# Shaping a minibinder against a Bacteroidota glycosyltransferase

The target is a family 1 glycosyltransferase from a Bacteroidota bacterium, possibly a single domain of it. The site runs from an exposed strand across a neighbouring helix toward the C-terminus, with loops at its edges.

Target sequence: MNIYLKIQLVIGNFVLKKKLKHSRRTKKVHNLKTAKRIGIVFNATEQDDYRQVSGFVKDIQDRGIEVKVLGFVNDKDAPNEYLLKKNFSYFLKKSLNWYGKPANPEVERFLNEKFDIVIDFSLDNDYLFKYIMALSPSRFKVGKFKEPNNYYDFMIRINKDKDLKYLIEQTSHYLEVINRPELSPSLMNI

Starting binder, 91 residues: MKEEKYFEIRKTVKDENGNEYLLVLISKNPKLLKKLLDKYEDEPLLGFKKSGKDVVFILDDGNKVIIDASQLSDDNLIYFRDSDILIRIIK

Structure prediction before any mutation:
Amino acid sequence: MNIYLKIQLVIGNFVLKKKLKHSRRTKKVHNLKTAKRIGIVFNATEQDDYRQVSGFVKDIQDRGIEVKVLGFVNDKDAPNEYLLKKNFSYFLKKSLNWYGKPANPEVERFLNEKFDIVIDFSLDNDYLFKYIMALSPSRFKVGKFKEPNNYYDFMIRINKDKDLKYLIEQTSHYLEVINRPELSPSLMNI
Amino acid sequence: MKEEKYFEIRKTVKDENGNEYLLVLISKNPKLLKKLLDKYEDEPLLGFKKSGKDVVFILDDGNKVIIDASQLSDDNLIYFRDSDILIRIIK
């Protein structure tokens, strides 16, 4: 890693740690049966990834759950298809400052909402997603296991050969099966 | 960038049917790991209660995570954060 990138990371992490000293949230474990509002952030640069996340969003909405999506497009422009989804917001490469902090009204709106579950579907350890997930006031933070320094409450570690489709499938699986209501009576004795 | 140093403690736990699981506690704070081990010397940090095939994780903040052991995937690992500790169970 060159020295410029190291300086960016050091500054970005310092800024984030400082902001977190004044941040508070109420952690609470949720699943797809208890969540009423879900937030999703992902890398929307590739249209195939956008379509896979859109499929997940439809599945969640079919359960009667409110979903808000924030996509990052690492480009000057977003595809016209992205503009057609009313619960989808996006921000562009130019919204990042020199060390990777996203400065955009859509990011601000996302961070002002308290979701029952917030999910990061990004595969890489990019600072912009760390920033958003760390500062989110949401109750249950979910994402791919990343090194170093993640701010998730629940993480799925997948092999390097696994793609976004696999991460979505496993995330959906675990959010479906943890804390199922039919388990509660038998576990009151713990 | 200097690598962050993590400390890890591993403990084998069994359910009522004798199935073995590897409980792995990971933290940057070795004193916290030692304190938790001393507190739960005879039992795992996370309580096992078998009703059917359930595995129960009881977090320090009082939240529970309950999952049927058959629902743990062979192809990935899950982690729960409990304060400065990452908790993993290996089937």
């Amino acid at each position: 890693m060159n020295i410029y990138l190291k300086i960016q990371l050091v500054i970005g992490n310092f800024v984030l740690k400082k902001k977190l000293k004044h941040s508070r949230r109420t952690k609470k474990v949720h699943n797809l049966k208890t969540a009423k509002r879900i937030g999703i952030v992902f890398n929307a640069t590739e249209q195939d990834d956008y379509r896979q996340v859109s499929g997940f969003v439809k599945d969640i909405q079919d359960r009667g759950i409110e979903v808000k999506v924030l996509g990052f497009v690492n480009d000057k422009d977003a595809p016209n298809e992205y503009l057609l989804k009313k619960n989808f917001s996006y921000f562009l490469k130019k919204s990042l400052n020199w060390y990777g902090k996203p400065a955009n009204p859509e990011v601000e709106r996302f961070l002002n909402e308290k979701f029952d579950i917030v999910i990061d579907f990004s595969l890489d350890n990019d600072y912009l997603f760390k920033y958003i997930m760390a500062l989110s006031p949401s109750r249950f933070k979910v994402g791919k296991f990343k090194e170093p320094n993640n701010y998730y409450d629940f993480m799925i570690r997948i092999n390097k050969d696994k793609d976004l489709k696999y991460l979505i499938e496993q995330t959906s699986h675990y959010l479906e099966v943890i804390n199922r209501p039919e388990l509660s009576p038998s576990l009151m004795n713990i | 960038m200097k690598e962050e140093k993590y400390f890890e403690i591993r403990k084998t736990v069994k359910d009522e049917n004798g199935n073995e699981y590897l409980l792995v506690l990971i933290s940057k704070n070795p004193k916290l790991l030692k304190k938790l081990l001393d507190k739960y010397e005879d039992e795992p940090l996370l309580g096992f209660k078998k009703s059917g095939k359930d595995v129960v994780f009881i977090l320090d903040d009082g939240n529970k995570v309950i999952i049927d052991a058959s629902q743990l995937s062979d192809d990935n690992l899950i982690y729960f954060r409990d304060s400065d500790i990452l908790i993993r169970i290996i089937k």

All structures here are predicted, and each outcome comes from comparing modelled interfaces rather than from measurement. Every step changes the incumbent, the best binder so far. Residues numbered above 91 belong to the target, and lower numbers belong to the binder unless marked otherwise.

## The strand along Met155 and Arg157

Step 1 puts glutamate in place of Tyr79 and ties with the incumbent in silico. The tyrosine lies against Phe145, Met155 and Arg157 and hydrogen-bonds to the arginine. Glutamate keeps the Phe145 and Met155 contacts and the backbone pairing with Met155, and forms a salt bridge with Arg157. The charge pair may offset the lost ring. Tyr79 stays.

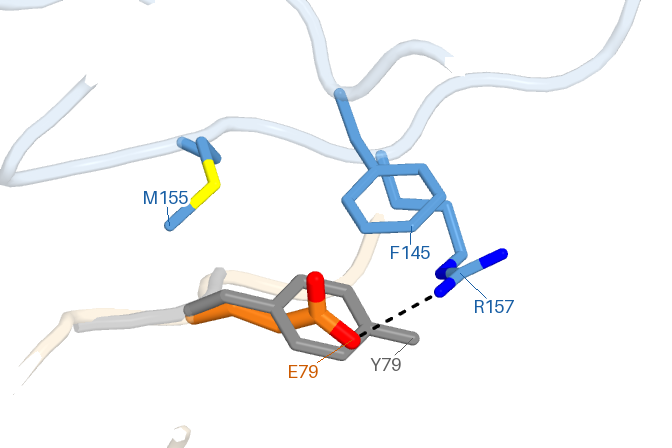
Glutamate in place of Tyr79 beside Phe145, Met155 and Arg157, with the old side chain gray, the new one orange and target residues blue. Dashes in these pictures mark polar contacts in a single prediction; the description keeps to bonds found in a majority of the models.

Step 2 combines lysine in place of Tyr79, leucine in place of Phe80 and tyrosine in place of Leu86, and underperforms badly in silico. In the incumbent, Phe80 rests on Phe154 and Leu86 on Met155. The variant has no reliable placement on the target. Lysine might be repelled by Arg157, but the changes cannot be judged separately, and all are dropped.

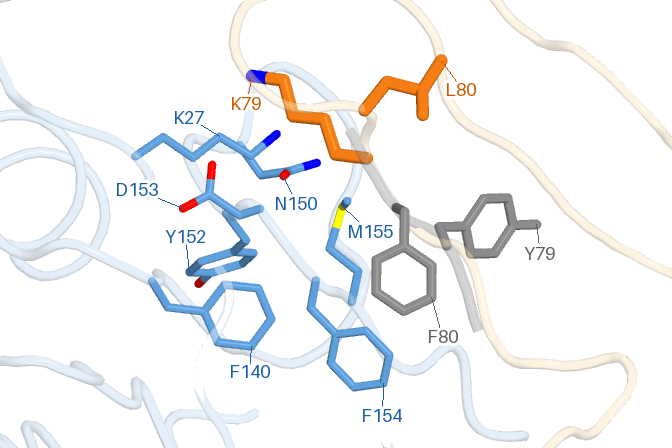
Lysine in place of Tyr79 and leucine in place of Phe80, laid onto the earlier pose near Asp153, Phe154 and Met155.

## The Tyr174 helix and its surroundings

With lysine in place of Ile67, step 3 underperforms in silico by a wide margin. Isoleucine nestles among Tyr174, Val177 and Ile178, a largely hydrophobic patch, while the lysine variant finds no convincing pose. Burying a charge there is probably costly, so Ile67 remains.

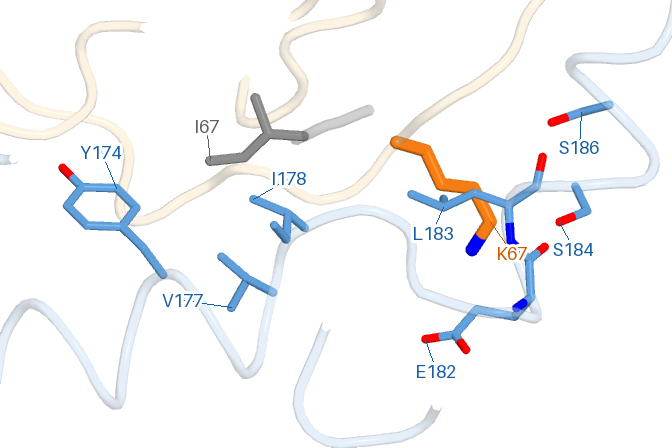
Lysine in place of Ile67, laid onto the earlier pose beside Tyr174, Val177 and Ile178.

Step 4 brings aspartate in place of Glu4, valine in place of Leu72 and methionine in place of Tyr79. It underperforms in silico. Glu4 only grazes Asn149, as Leu72 does Tyr174, so Tyr79 has the most contact to lose. With the variant's position uncertain, that is only a suspicion, and the incumbent stands.

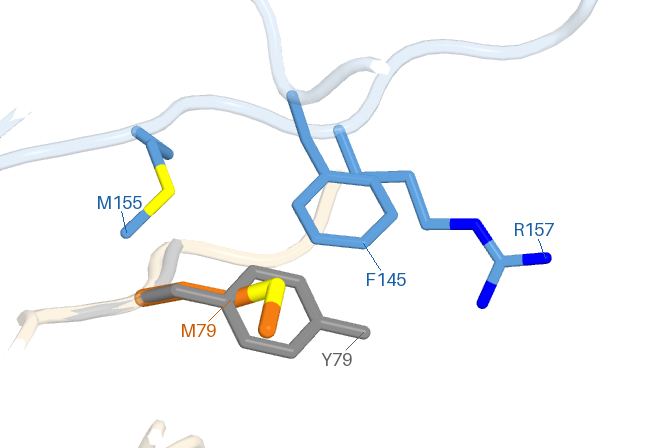
Methionine in place of Tyr79, with Phe145, Met155 and Arg157.

Serine in place of Asn63, tyrosine in place of Asp75 and valine in place of Asn76 make up step 5, which underperforms in silico and is set aside. Asn63 hydrogen-bonds to the backbone of the target's Lys27 and Val29, Asp75 brushes Asn159 and Tyr166, and Asn76 hydrogen-bonds to Tyr166, Gln170 and Tyr174. No dependable model shows what becomes of these contacts.

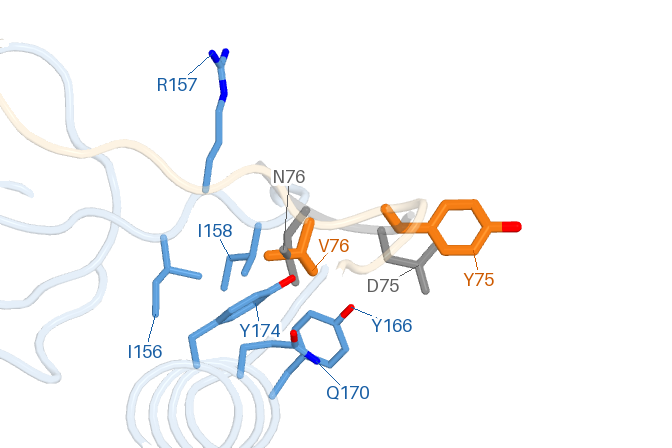
Valine in place of Asn76 and tyrosine in place of Asp75, near Ile156, Tyr166, Gln170 and Tyr174.

Step 6 tests valine in place of Asn76 alone, and it outperforms the incumbent in silico. Valine gives up the side-chain hydrogen bonds and the Ile156 contact but still sits against Tyr166, Gln170 and Tyr174. Elsewhere, Tyr6 reaches Pro148 and Asn149, while Gln71 and Ser73 lose backbone hydrogen bonds to the helix. A compact nonpolar group may suit the tyrosine rings better than an amide does. Val76 is carried forward, and the loss in step 5 appears to involve its companions.

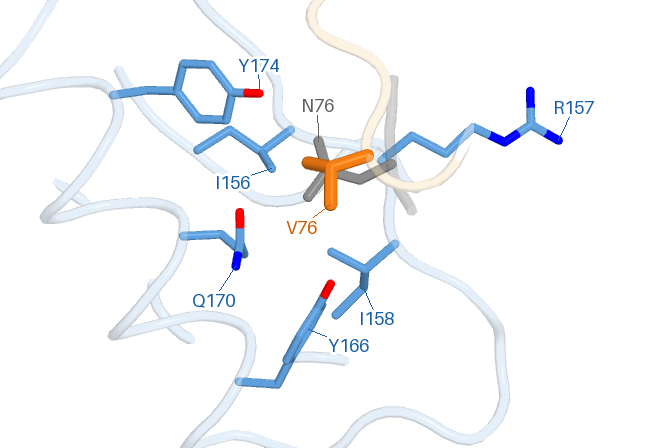
Valine in place of Asn76, with Ile156, Tyr166, Gln170 and Tyr174.

In step 7, aspartate in place of Lys64, threonine in place of Ile66 and leucine in place of Ile78 leave performance level in silico. Positions 64 and 66 hold Asn179 through their backbones, and those bonds survive the new side chains. Threonine loses isoleucine's contact with Leu183 and Leu187, while Leu78 still meets Phe154 and Tyr174. None is adopted.

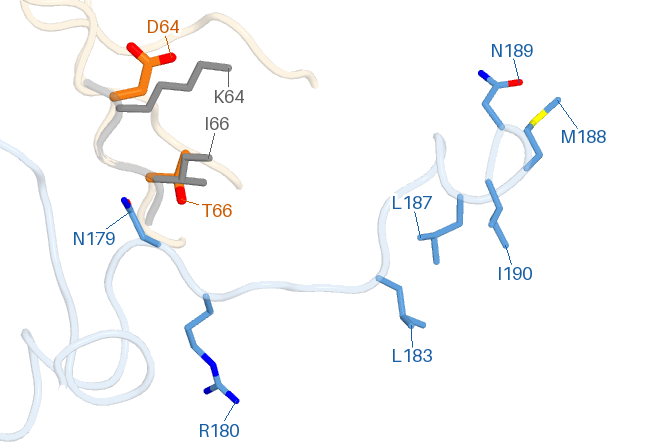
Threonine in place of Ile66 and aspartate in place of Lys64, near Asn179, Leu183 and Leu187.

Step 8, glutamate in place of Ser73, underperforms sharply in silico. The serine makes no lasting contact, whereas glutamate leans on Tyr174 and bonds to it through its own backbone. However, Val76 loses its contact with Tyr174, and Gln71 loses its backbone bond to Tyr174 and its side-chain bond to His173. The longer side chain may displace its neighbours, at a cost that new contacts do not repay. Ser73 stays.

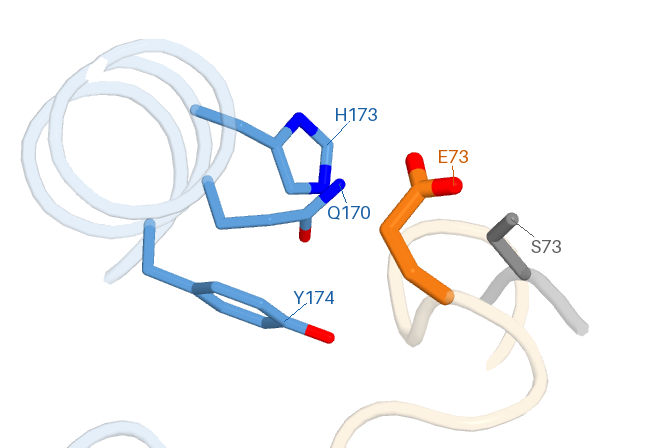
Glutamate in place of Ser73, with the old binder laid onto the new pose beside Gln170, His173 and Tyr174.

Step 9 introduces alanine in place of Ser51, glutamate in place of Asp75 and leucine in place of Val76. The trio heavily underperforms in silico and is discarded. Ser51 has no consistent target partner, and Asp75 only skims Arg157 and Asn159. Leucine could be too bulky for valine's niche, though the variant's uncertain placement leaves this open.

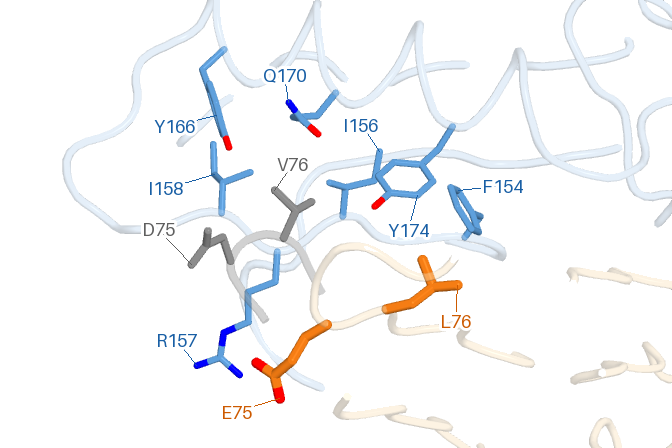
Leucine in place of Val76 and glutamate in place of Asp75, laid onto the earlier pose near Arg157, Tyr166, Gln170 and Tyr174.

Glutamate in place of Asp68, aspartate in place of Val76 and isoleucine in place of Arg81 form step 10, which underperforms severely in silico. Asp68 has no steady partner, but Arg81 hydrogen-bonds to the target's Lys27, Pro148, Asn150, Tyr152 and Asp153. Isoleucine cannot supply the side-chain bonds in that network, and aspartate brings charge to valine's niche. Either could explain why no clear pose emerges. The incumbent holds.

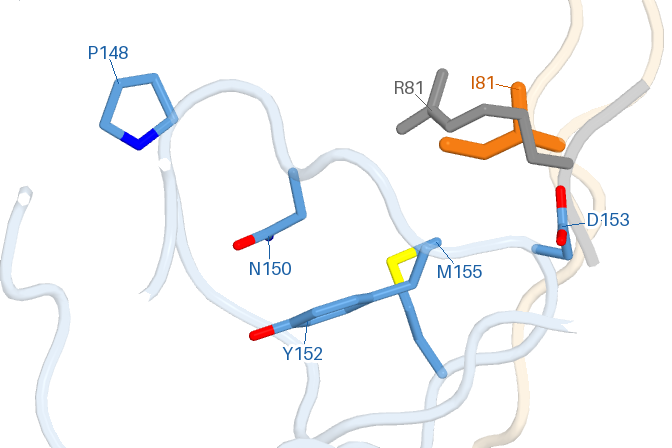
Isoleucine in place of Arg81, with Pro148, Asn150, Tyr152 and Asp153.

## The rim near the target's Arg157 and Lys27

Isoleucine in place of Arg88, in step 11, outperforms the incumbent in silico. The arginine sits close to another positive charge, Arg157. Isoleucine makes no lasting target contact, and Arg81 even loses its bond to Pro148, so the gain probably comes from relieving repulsion. Ile88 is kept.

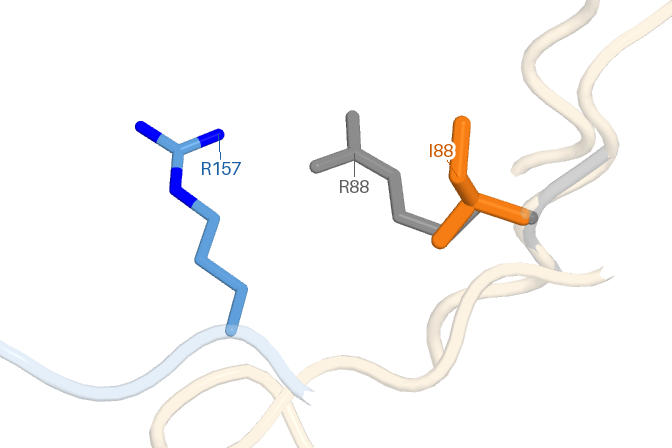
Isoleucine in place of Arg88, with Arg157.

Step 12 places leucine in place of Asp61 and draws even in silico. Aspartate only brushes the target's Lys27, and leucine finds no regular partner. Small shifts elsewhere seem to cancel: Ser73 gains a hydrogen bond to Gln170, while Tyr6 loses some contact with Pro148 and Asn149. Asp61 remains.

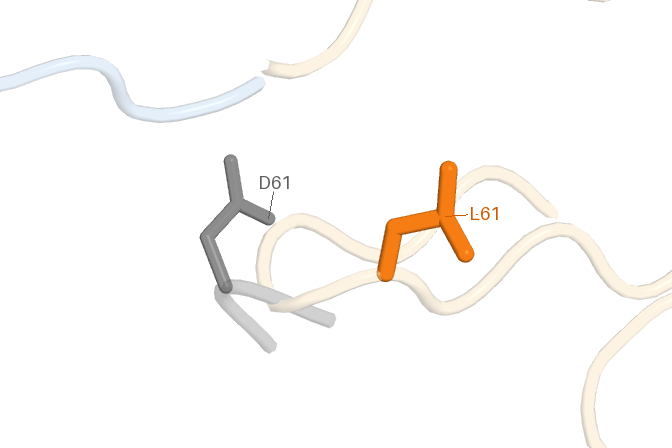
Leucine in place of Asp61, with the old binder laid onto the new pose and no target residue close enough to draw.

Step 13 uses aspartate in place of Asn63, tyrosine in place of Leu77 and valine in place of Ile78, and it greatly underperforms in silico. Positions 77 and 78 keep their partners, Arg157 for the former and Phe154 and Tyr174 for the latter. Asp63 still holds the target's Val29 but loses the bond to its Lys27 backbone and the contact with its Lys28. Aspartate lacks asparagine's side-chain hydrogen-bond donor, which may matter, though no change is isolated. All are dropped.

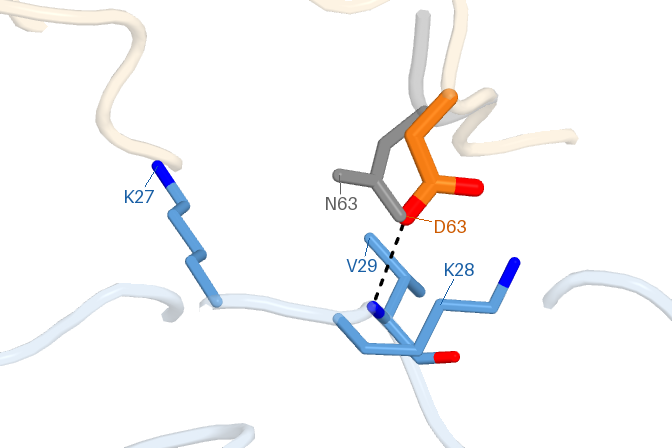
Aspartate in place of Asn63, with the target's Lys27, Lys28 and Val29.

## The C-terminal stretch and adjoining surfaces

With arginine in place of Asp54, phenylalanine in place of Ile66 and isoleucine in place of Phe80, step 14 outperforms the incumbent in silico. Where Ile66 touches Leu183, the ring spreads across Asn179, Arg180, Leu183, Ser184 and Pro185. Position 54 keeps its bond to the Ser184 backbone, adds one to that of Leu183, and trades contact with Leu187 for Pro185. Ile80 stays on Phe154. Val56 also reaches Pro185, and Asp61 forms a salt bridge with the target's Lys27. The changes are carried forward together and share the credit.

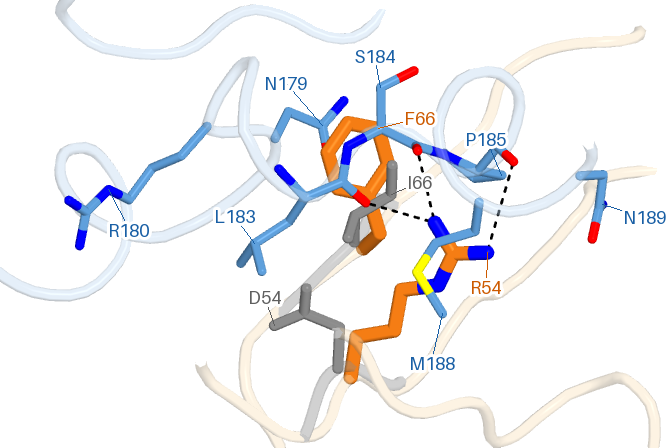
Phenylalanine in place of Ile66 and arginine in place of Asp54, near Asn179, Arg180, Leu183, Ser184 and Pro185.

Step 15 restores phenylalanine in place of Ile80 and underperforms in silico. Both side chains contact Phe154, but with the ring, Arg54 and Val56 lose Pro185 and Phe66 loses Leu183. The smaller residue may let the binder seat better farther along the interface. This isolates a benefit of Ile80 in the current design, and it stays.

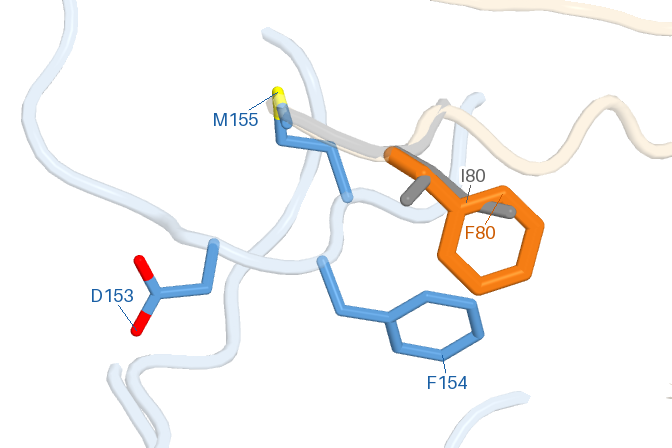
Phenylalanine in place of Ile80, with Asp153, Phe154 and Met155.

Glutamate in place of Gln71 makes no real difference in silico in step 16. The similarly shaped side chain preserves the hydrogen bonds to His173 and Tyr174 and the contact with Val177. Arg54 shifts toward Arg180 and Glu182, and both it and Val56 leave Pro185, so losing those contacts is not always costly. Gln71 is retained.

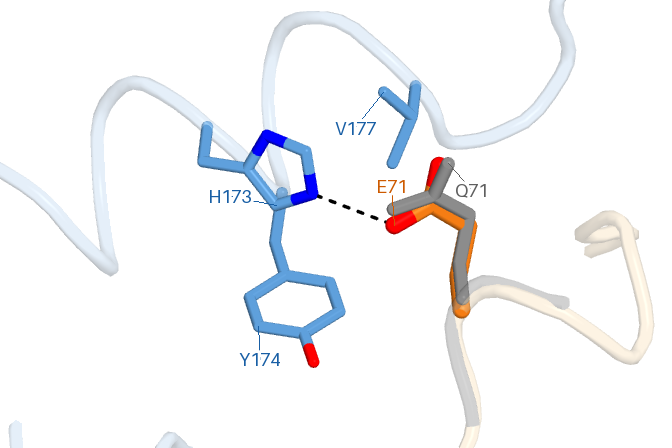
Glutamate in place of Gln71, with His173, Tyr174 and Val177.

Step 17, leucine in place of Phe66, underperforms by a large margin in silico. The backbone bonds to Asn179 persist, but leucine touches only Leu183 and Leu187, and Arg54 and Val56 lose Pro185. The broad ring seems important to this arrangement, even though the earlier design tolerated threonine in step 7. Phe66 stays.

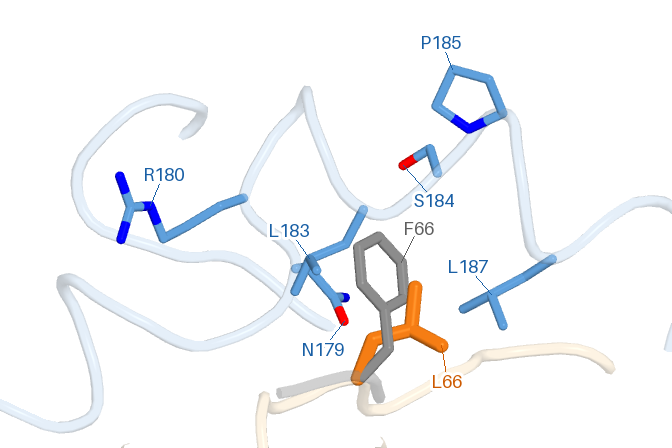
Leucine in place of Phe66, with Asn179, Arg180, Leu183, Ser184, Pro185 and Leu187.

In step 18, alanine in place of Leu86 drastically underperforms in silico. Leucine covers Pro148 and Met155, and the alanine variant cannot be placed with confidence. A methyl group is probably too short to fill this hydrophobic space, so Leu86 is kept.

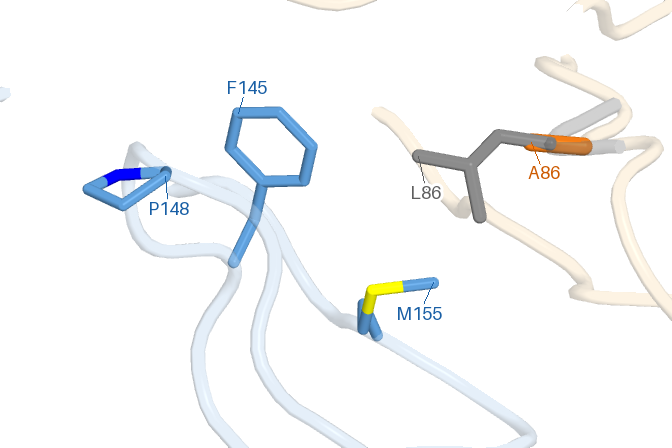
Alanine in place of Leu86, with Phe145, Pro148 and Met155.

## What the target wants from a binder

The best design is the one from step 14, carrying Arg54, Phe66, Val76, Ile80 and Ile88. It far outperforms the start in silico, with a confidently predicted interface.

Final binder: MKEEKYFEIRKTVKDENGNEYLLVLISKNPKLLKKLLDKYEDEPLLGFKKSGKRVVFILDDGNKVFIDASQLSDDVLIYIRDSDILIIIIK

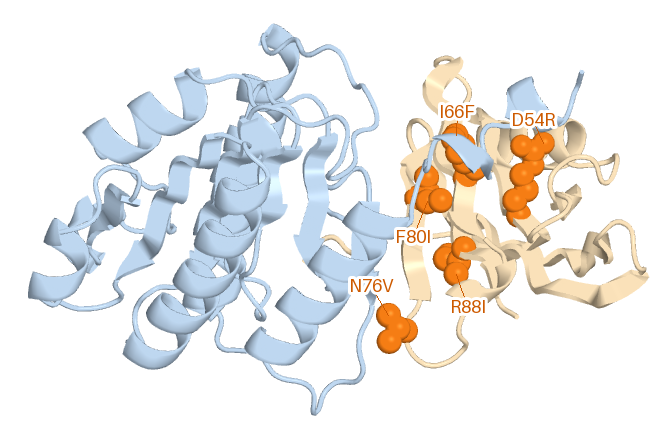
The final complex, with the target pale blue, the binder pale orange and side chains that differ from the start as orange spheres.

The predictions favor a binder whose backbone pairs with the target, through positions 77, 79 and 81 along Asp153 to Arg157 and through position 66 at Asn179. Around that frame they favor well-fitted hydrophobic side chains: Ile67 on Tyr174 and Val177, compact Val76 by Tyr166 and Tyr174, Ile80 on Phe154, Leu86 on Pro148 and Met155, and aromatic Phe66 across the C-terminal stretch.

Asn63, Arg81 and Arg54 provide modelled hydrogen bonds to the target's backbone, though none is tested alone. Position 79 accepts tyrosine or glutamate beside Arg157, position 71 accepts glutamine or glutamate, and position 61 shows little preference in the one change tried.

The predictions disfavor a positive charge at 88 near Arg157, lysine in the hydrophobic patch at 67, glutamate at 73, and shrinking Phe66 or Leu86. A new contact helps little if it unsettles its neighbours, while removing a repulsion can improve predicted binding without adding any contact.